# Fitting a nanobody to an Xre-like antitoxin protein

The site on this target, an antitoxin Xre-like helix-turn-helix domain-containing protein from Bacteroidota, posed a mixed chemical problem. Aromatic and aliphatic side chains lay among charges and exposed backbone groups, so a binder had to cover greasy surface while satisfying the polar atoms around it. Every structure and every effect on binding described here was computed, and none was measured.

Target sequence: MKTINYRKPESTPLQVAAEPAVLYLTKHQAATFAIEDFNTLSEKLPFTQAEWAAILHISDRTLQRYLKEQKPFEGLYAEHLYQLENMAVLGIQVFGNEVNLIEWLRSEKVVLDETIGFSTLHSFWGVKLICNELGRIEYGVYI

Starting binder, a 113-residue nanobody: DVQLQASGGGSVQAGGSLRLSCVASQNVSSFDYVGWYRQVPGSQRERVALIADSIINYAGSVEGRFTISRDNAKNSIYLQMNNLKPEDSAVYYCRALGSSNYWGQGTQVTVSS

This is the structural model for those sequences.
Amino acid sequence: MKTINYRKPESTPLQVAAEPAVLYLTKHQAATFAIEDFNTLSEKLPFTQAEWAAILHISDRTLQRYLKEQKPFEGLYAEHLYQLENMAVLGIQVFGNEVNLIEWLRSEKVVLDETIGFSTLHSFWGVKLICNELGRIEYGVYI
Amino acid sequence: DVQLQASGGGSVQAGGSLRLSCVASQNVSSFDYVGWYRQVPGSQRERVALIADSIINYAGSVEGRFTISRDNAKNSIYLQMNNLKPEDSAVYYCRALGSSNYWGQGTQVTVSS
């Protein structure tokens, strides 16, 4: 018996040559992000709780409640967190460790004619721009 | 429009040293990132060393043995390679990355035991 266990893929383009844009939308509808995974992500991206709350567009009190109640993030919050996770993995690969990645994330830089800085993390598209820059640094092409 | 010329490769015994040089046709200071990469036939090109502003990062396999530097006055990027090992044998490519991505033609490094 050939059995393969997969984790759900996150925001990764698959067979894009033949696929319409609508298929990408259905891929993300049921995503959740568990608090365990958030805690792991916070070790890679050691932002303050206030910074995390700002990135997620929720109050500090709401974030505290999620953490206390072990309430998973859902929908667009989960998608944003998955993209931050992808960013963290790639960024640590590029810069060697979390300290270097955070130093780079806090600096201002120009990506695709946009000035980006720490506040760029507050949007999914901002995190995607950062991931594109990291891919450009690591591989020489946008991802 | 930007050309990178890599040199300094060659054959050396294990434990030896080599210094790679990469001369750019334009100011090296105008690039956001400069680095050295290497490739063994049949494998993907891997990052060896990177300068990004104040950040310098090395692949774990070369940390402590290799040193990347930049000399803006000579439009040059260097890789000092000490205590070379047979597994360091590869074609080494310099790279300059700003708005566009430029690669040198590569220089062969061969380390024999």

Numbering runs sequentially along each chain, without an antibody scheme. In the starting model, binder Y33 hydrogen-bonded to target W104 and E133. In CDR2, L50, I55 and N57 lay against target F95, while CDR3 met target R136, I137 and G140. From the framework, Y37 bonded to the backbone of target I137, and R47 formed a salt bridge with target E138.

Each variant was made from, and compared with, the best design up to that point, called the parent. All substitutions were in the binder.

## CDR3 and the target's C-terminal end

Binding was evaluated for G98P, which was predicted to help. The glycine backbone had hydrogen-bonded to target R136, whereas proline packed against target Y142. The pose shifted, bringing binder Y37 against target Y139 and G140 but breaking the bonds from binder Y33 to target E133 and from binder R95 to the R136 backbone. Proline restricts a loop and has no backbone NH to donate, so it may have favored a different seating. This variant became the parent.

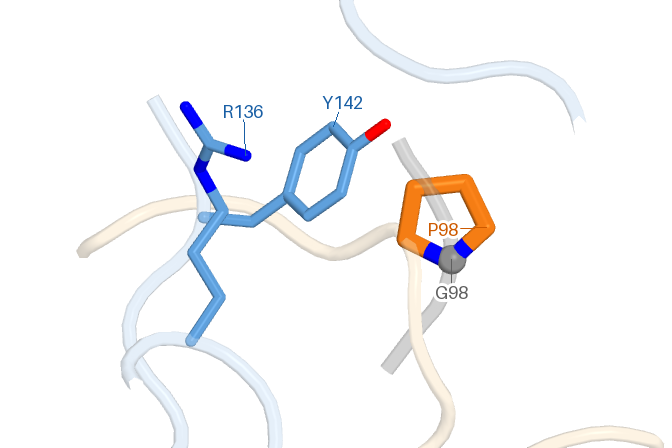
G98P near target R136 and Y142, with the old side chain in gray, the new one in orange and target residues in blue. Throughout, dashed lines are the polar contacts of just the one model drawn; the description keeps to bonds found in a majority of the models.

Against that parent, the D53G+L97F+N101D variant won on predicted affinity. Position 53 had no steady contact before or after, and position 101 lost a marginal one with target V141 and Y142. F97 packed on target I137, as leucine had. The pose moved again, restoring the bond from binder R95 to the R136 backbone while Y37 left Y139 and G140. No single substitution could be credited, and all three were carried forward.

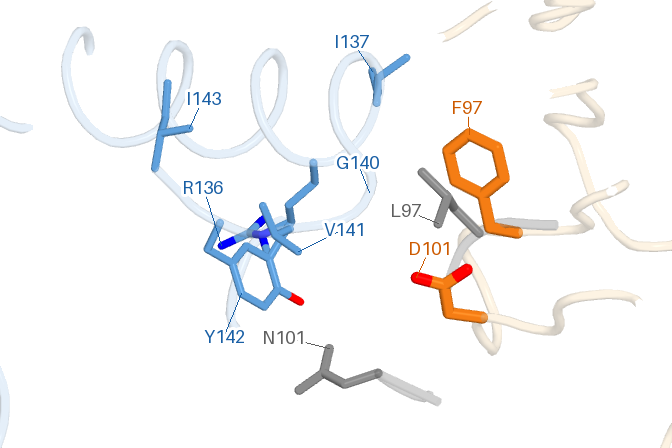
L97F and N101D, shown with target R136, I137 and G140 through I143.

## CDR2 and the surface around F95

With S54Y+N57A+F97Y, affinity for the target was expected to decrease sharply. Binder S54 had hydrogen-bonded to target E103, but tyrosine found no steady partner. A57 still touched target F95, yet could not make asparagine's bonds to the backbone of target Q93 and V94. Y97 only grazed I137 in the shifted pose. Any of these losses could have contributed, and the parent was kept.

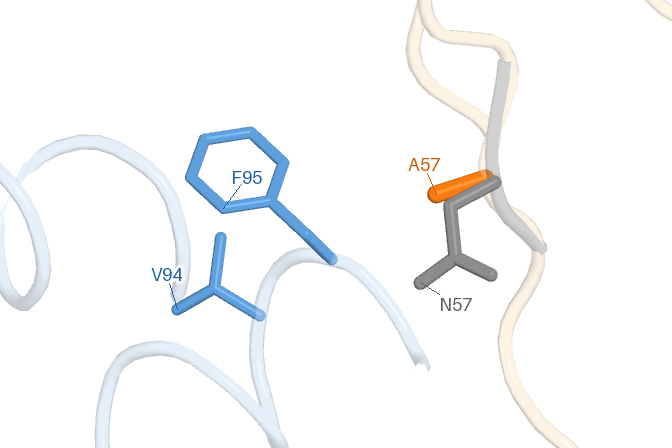
N57A beside target V94 and F95, with the old binder laid onto the new pose.

Next came I55V, which substantially worsened modelled binding and was dropped. Valine kept isoleucine's packing on target F95 and N100 and also touched E103, so its own contacts did not explain the loss. Elsewhere, binder R47 and N57 both lost their bonds to the target Q93 backbone. Removing a single carbon may have altered how CDR2 sat against that polar edge.

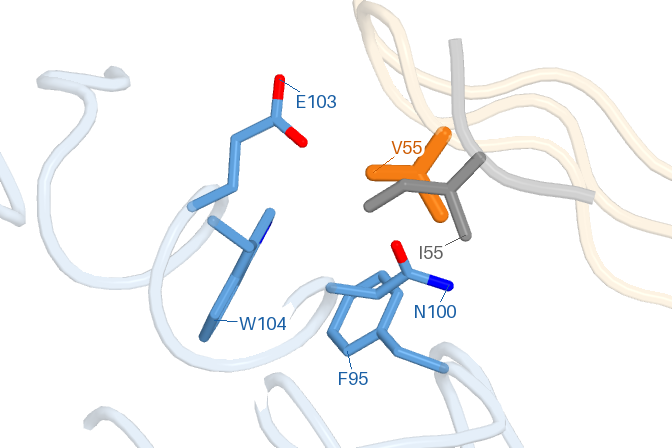
I55V among target F95, N100, E103 and W104.

## CDR1 at W104, and the neighboring loops

Y33V+A52S gave what was likely a better binder than the parent. Tyrosine had bonded to target W104 and packed on I137, while valine packed on both F95 and I137. Position 52 remained marginal, brushing W104 as well as F95. As the pose shifted, binder D32 took over the hydrogen bond to W104 and packed against it and target K109. The smaller residue at 33 plausibly let the aspartate approach the indole NH of W104, a natural donor for a carboxylate. Both substitutions entered the parent.

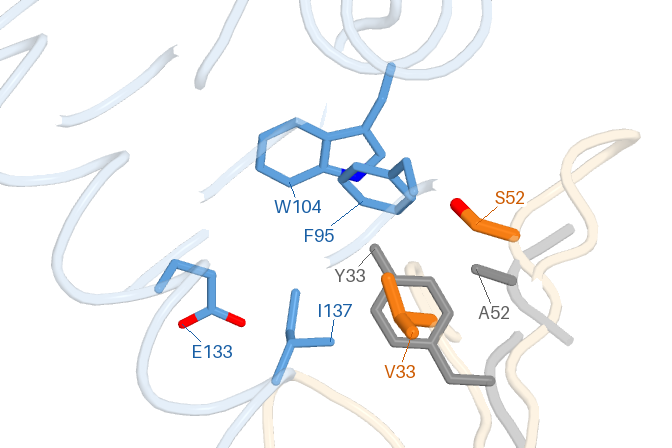
Y33V and A52S with target F95, W104, E133 and I137.

In the model, N57R+F97V was strongly unfavorable to binding. Arginine lay on target F95 and G96 without the backbone bonds that N57 had made, and binder R47 also lost its bond to Q93. Valine at 97 scarcely reached I137, where phenylalanine had packed on both R136 and I137. Separate parts of the interface appeared to weaken together, and neither substitution was kept.

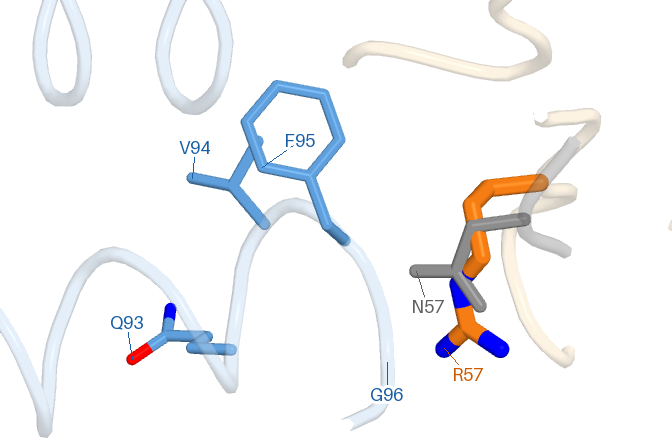
N57R alongside target Q93, V94, F95 and G96.

When D32M+P98H was evaluated, it hurt predicted binding. Methionine preserved the packing on target W104 and K109 but gave up the hydrogen bond to W104. Histidine, like proline, made only glancing contact with target V110 and E133. Binder R95 gained bonds to the target backbone, while V33 lost touch with F95. The missing W104 bond was a plausible cost, though it was not isolated, and the parent stood.

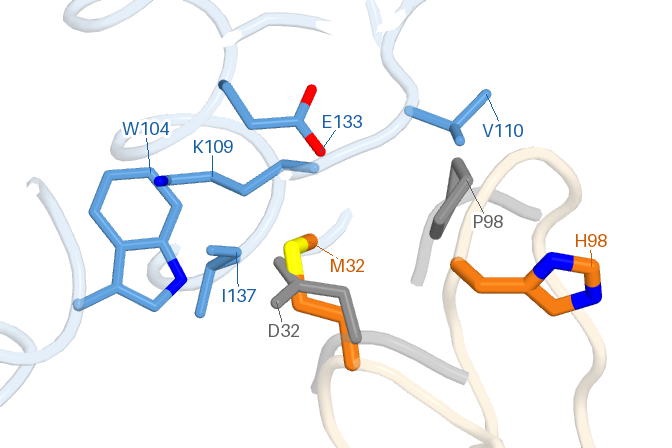
D32M and P98H near target W104, K109, V110, E133 and I137.

The S52L+N57Y+F97S variant lost heavily on predicted affinity and was discarded. It could not be placed reliably on the target, so its contacts were unknown. It put bulk where S52 had skimmed target F95 and W104, replaced the backbone-binding amide of N57, and removed the ring that had covered R136 and I137. Crowding and lost contacts were both possible causes.

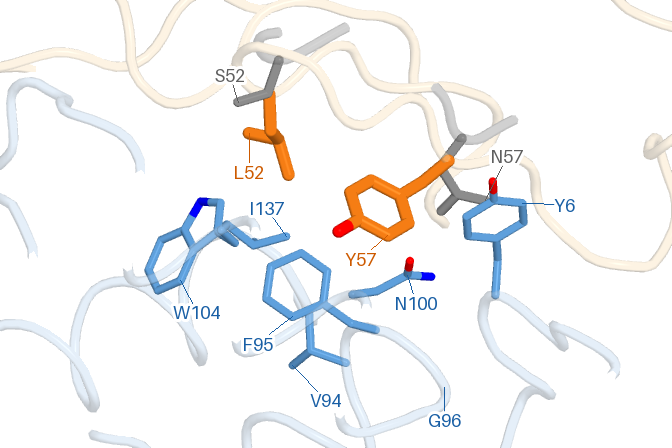
N57Y and S52L, shown with target residues including V94, F95, N100 and W104.

With D32Y+I56S+F97D, computed affinity decreased. Y32 packed more broadly than aspartate, adding target V111 and E133, and hydrogen-bonded to E133 instead of W104. Position 56 barely reached target N100 in either form. D97 made no steady contact, although binder P98 moved onto R136 and I137. A carboxylate is a poor cover for isoleucine, so the loss may have arisen at 97 as well as at 32. The parent was unchanged.

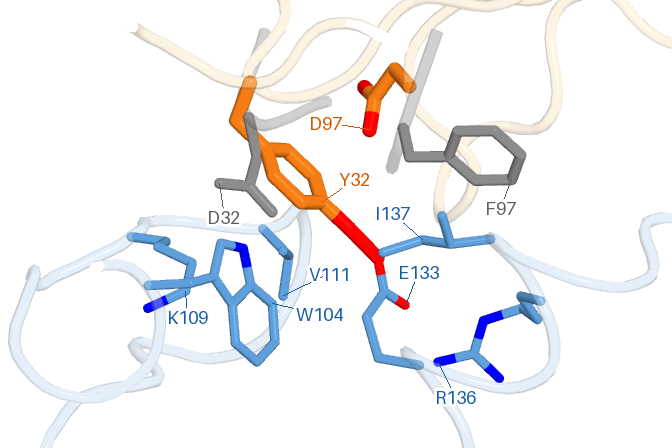
D32Y and F97D with target W104, K109, V111, E133, R136 and I137.

The reversion V33Y, made alone, greatly worsened predicted binding. Tyrosine reclaimed the hydrogen bond to target W104 and kept the packing on I137, but lost valine's contact with F95. Binder D32 lost its hold on W104 and K109, and binder R95 came close to the like-charged target R136. Because S52 was still present, this variant showed that valine itself mattered in this parent, probably by leaving room for D32. V33 stayed.

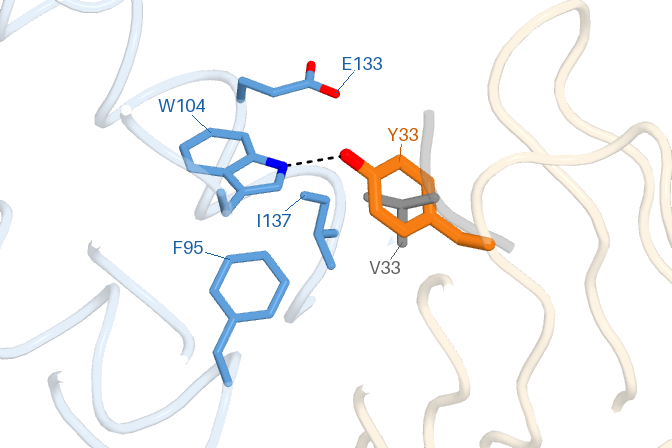
V33Y beside target F95, W104, E133 and I137.

## Carboxylates near E103 and E133

S54D+D101N produced a binder likely on par with the parent. Serine's hydrogen bond to target E103 gave way to an aspartate close to that same negative charge. N101 grazed target Y142, where D101 had made no steady contact. The pose shifted, and binder Y37 and F97 gained packing on target G140. Either the E103 bond was worth little or other changes offset its loss. The parent was retained.

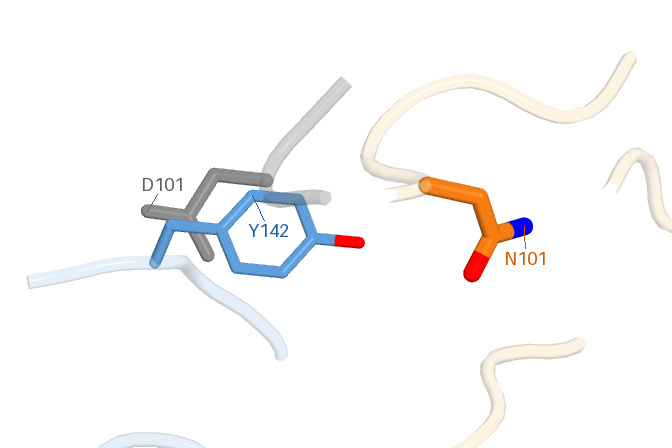
D101N near target Y142, with the old binder laid onto the new pose.

D32E, when placed in the parent, appeared highly unfavorable to modelled binding and was rejected. Glutamate kept the hydrogen bond to target W104 and the packing on K109, but it no longer packed on W104, and its charge lay near target E133. Binder V33 also left F95. The right functional group was thus not enough, and the extra methylene probably spoiled the close fit against the tryptophan.

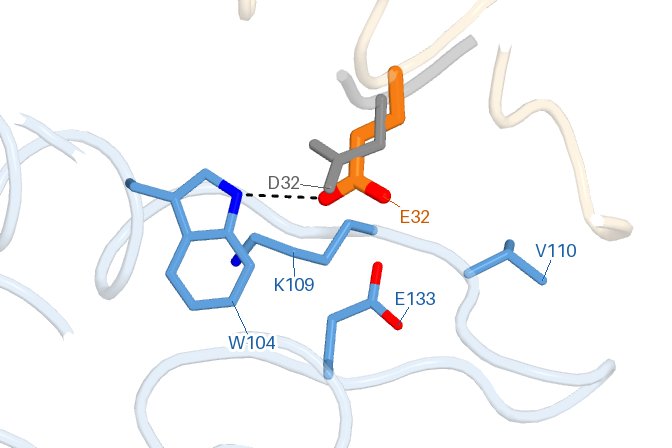
D32E among target W104, K109, V110 and E133.

## The loops around F95, W104 and I137

Binding was computed for D32L+N57Y, which hurt it severely. No trustworthy pose emerged, leaving the new contacts unknown. In the parent, D32 had bonded to target W104 and N57 to the Q93 and V94 backbone. Replacing both plausibly removed polar anchors that oriented the nanobody, and the variant was set aside.

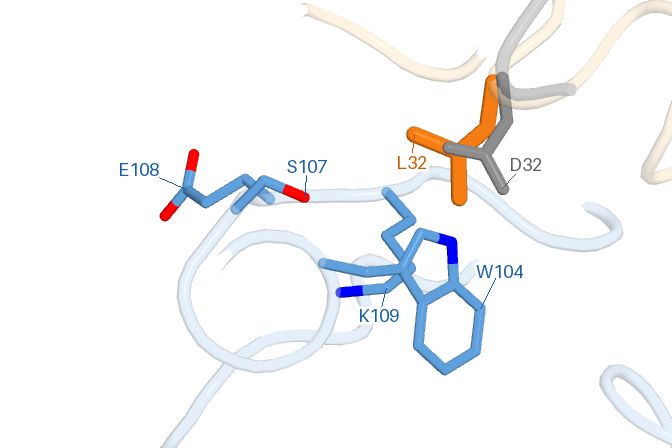
D32L with target W104, S107, E108 and K109.

Against the parent, D32W+N57W also lost by a wide margin on predicted affinity. W32 spread over target W104, K109, V111, I116 and E133, and W57 packed on F95. Neither reproduced the hydrogen bonds of the residue it replaced, and binder R47 switched from the Q93 backbone to that of V94. Broader packing apparently could not substitute for well-placed polar groups, so the parent remained.

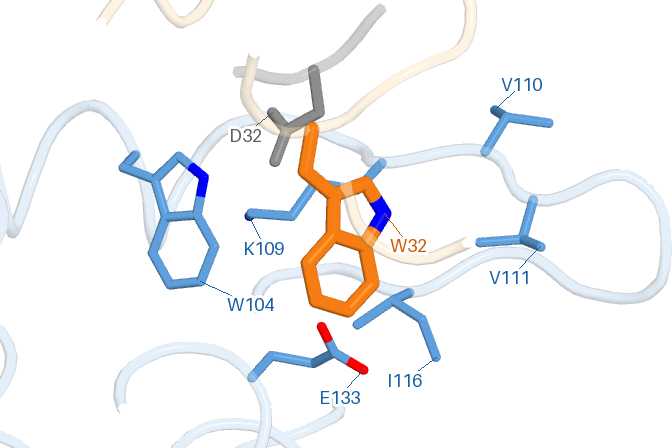
D32W against target W104, K109, V110, V111, I116 and E133.

With F97L+P98G, affinity was expected to increase. Leucine kept phenylalanine's packing on target I137 but not on R136, and glycine, like proline, only brushed V110. Binder R95 gained hydrogen bonds to the backbone of R136 and I137, while V33 left F95 and D32 came near E133. A more flexible loop may have helped seat R95, although similar bonds had appeared in a poorer variant. Both reversions to the starting residues were carried forward, suggesting that the earlier benefit of proline depended on its surroundings.

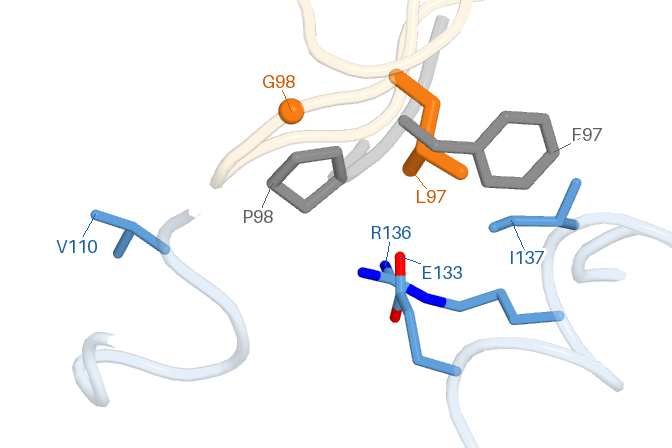
F97L and P98G near target V110, E133, R136 and I137.

S54G+N57D markedly worsened predicted binding, and the parent was kept. The variant had no dependable pose. Glycine removed the hydroxyl that had bonded to target E103. Aspartate matched asparagine in size but lacked its amide NH2, so it could not donate to backbone carbonyls around target Q93 and V94. Since an earlier variant had tolerated losing S54, position 57 was the likelier cause, though this remained an inference.

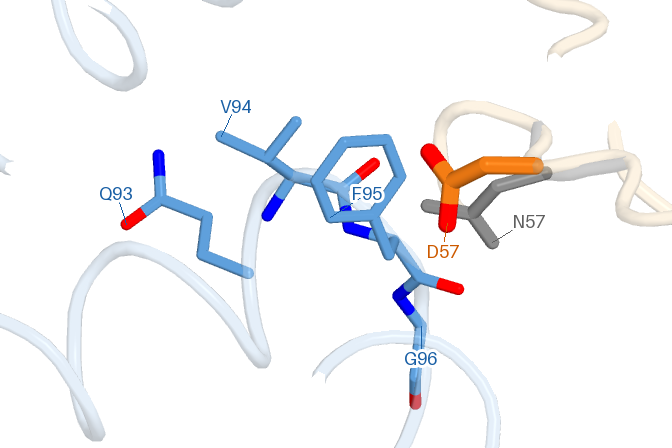
N57D by target Q93, V94, F95 and G96, with the variant laid onto the earlier design's pose.

## What the predictions favor at this site

The best design overall was the parent produced by F97L+P98G. It differed from the start by Y33V+A52S+D53G+N101D, had a confidently modelled interface, and was predicted to bind far better.

Final sequence: DVQLQASGGGSVQAGGSLRLSCVASQNVSSFDVVGWYRQVPGSQRERVALISGSIINYAGSVEGRFTISRDNAKNSIYLQMNNLKPEDSAVYYCRALGSSDYWGQGTQVTVSS

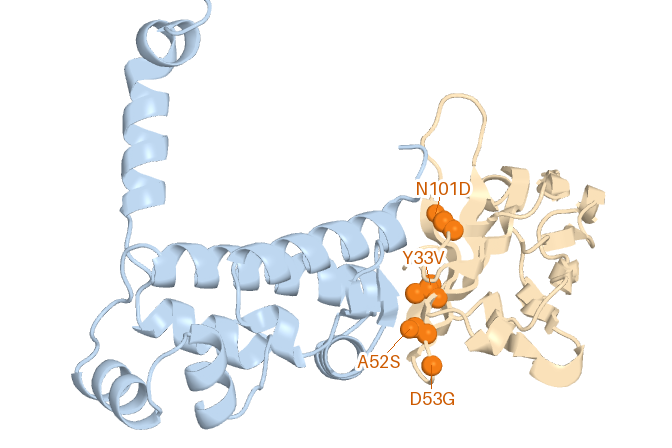
The whole final complex, with the target in pale blue, the binder in pale orange and side chains that differ from the start as orange spheres.

The predictions favored compact hydrophobic side chains at the center of the site: binder L50 and I55 on target F95, and V33 and L97 on target I137. Single substitutions supported isoleucine over valine at 55 and valine over tyrosine at 33. Position 97 carried leucine or phenylalanine in every improved design, and the preference at 98 depended on context.

Around that center, the models favored short, precisely placed polar groups. Binder D32 bonded to target W104, and N57 to the backbone of Q93 and V94. Every variant replacing either fared worse, although only D32E was tested alone. Binder Y37, R47 and R95 were never varied but supplied further bonds to the target backbone, along with the salt bridge from R47 to E138. The bond from S54 to target E103 seemed more negotiable, and the separate value of S52, G53 and D101 was unresolved.

The changes to avoid, by these predictions, were lengthening the acid at 32, restoring tyrosine beside it, shortening I55, and trading the hydrogen bonds of D32 or N57 for bulk.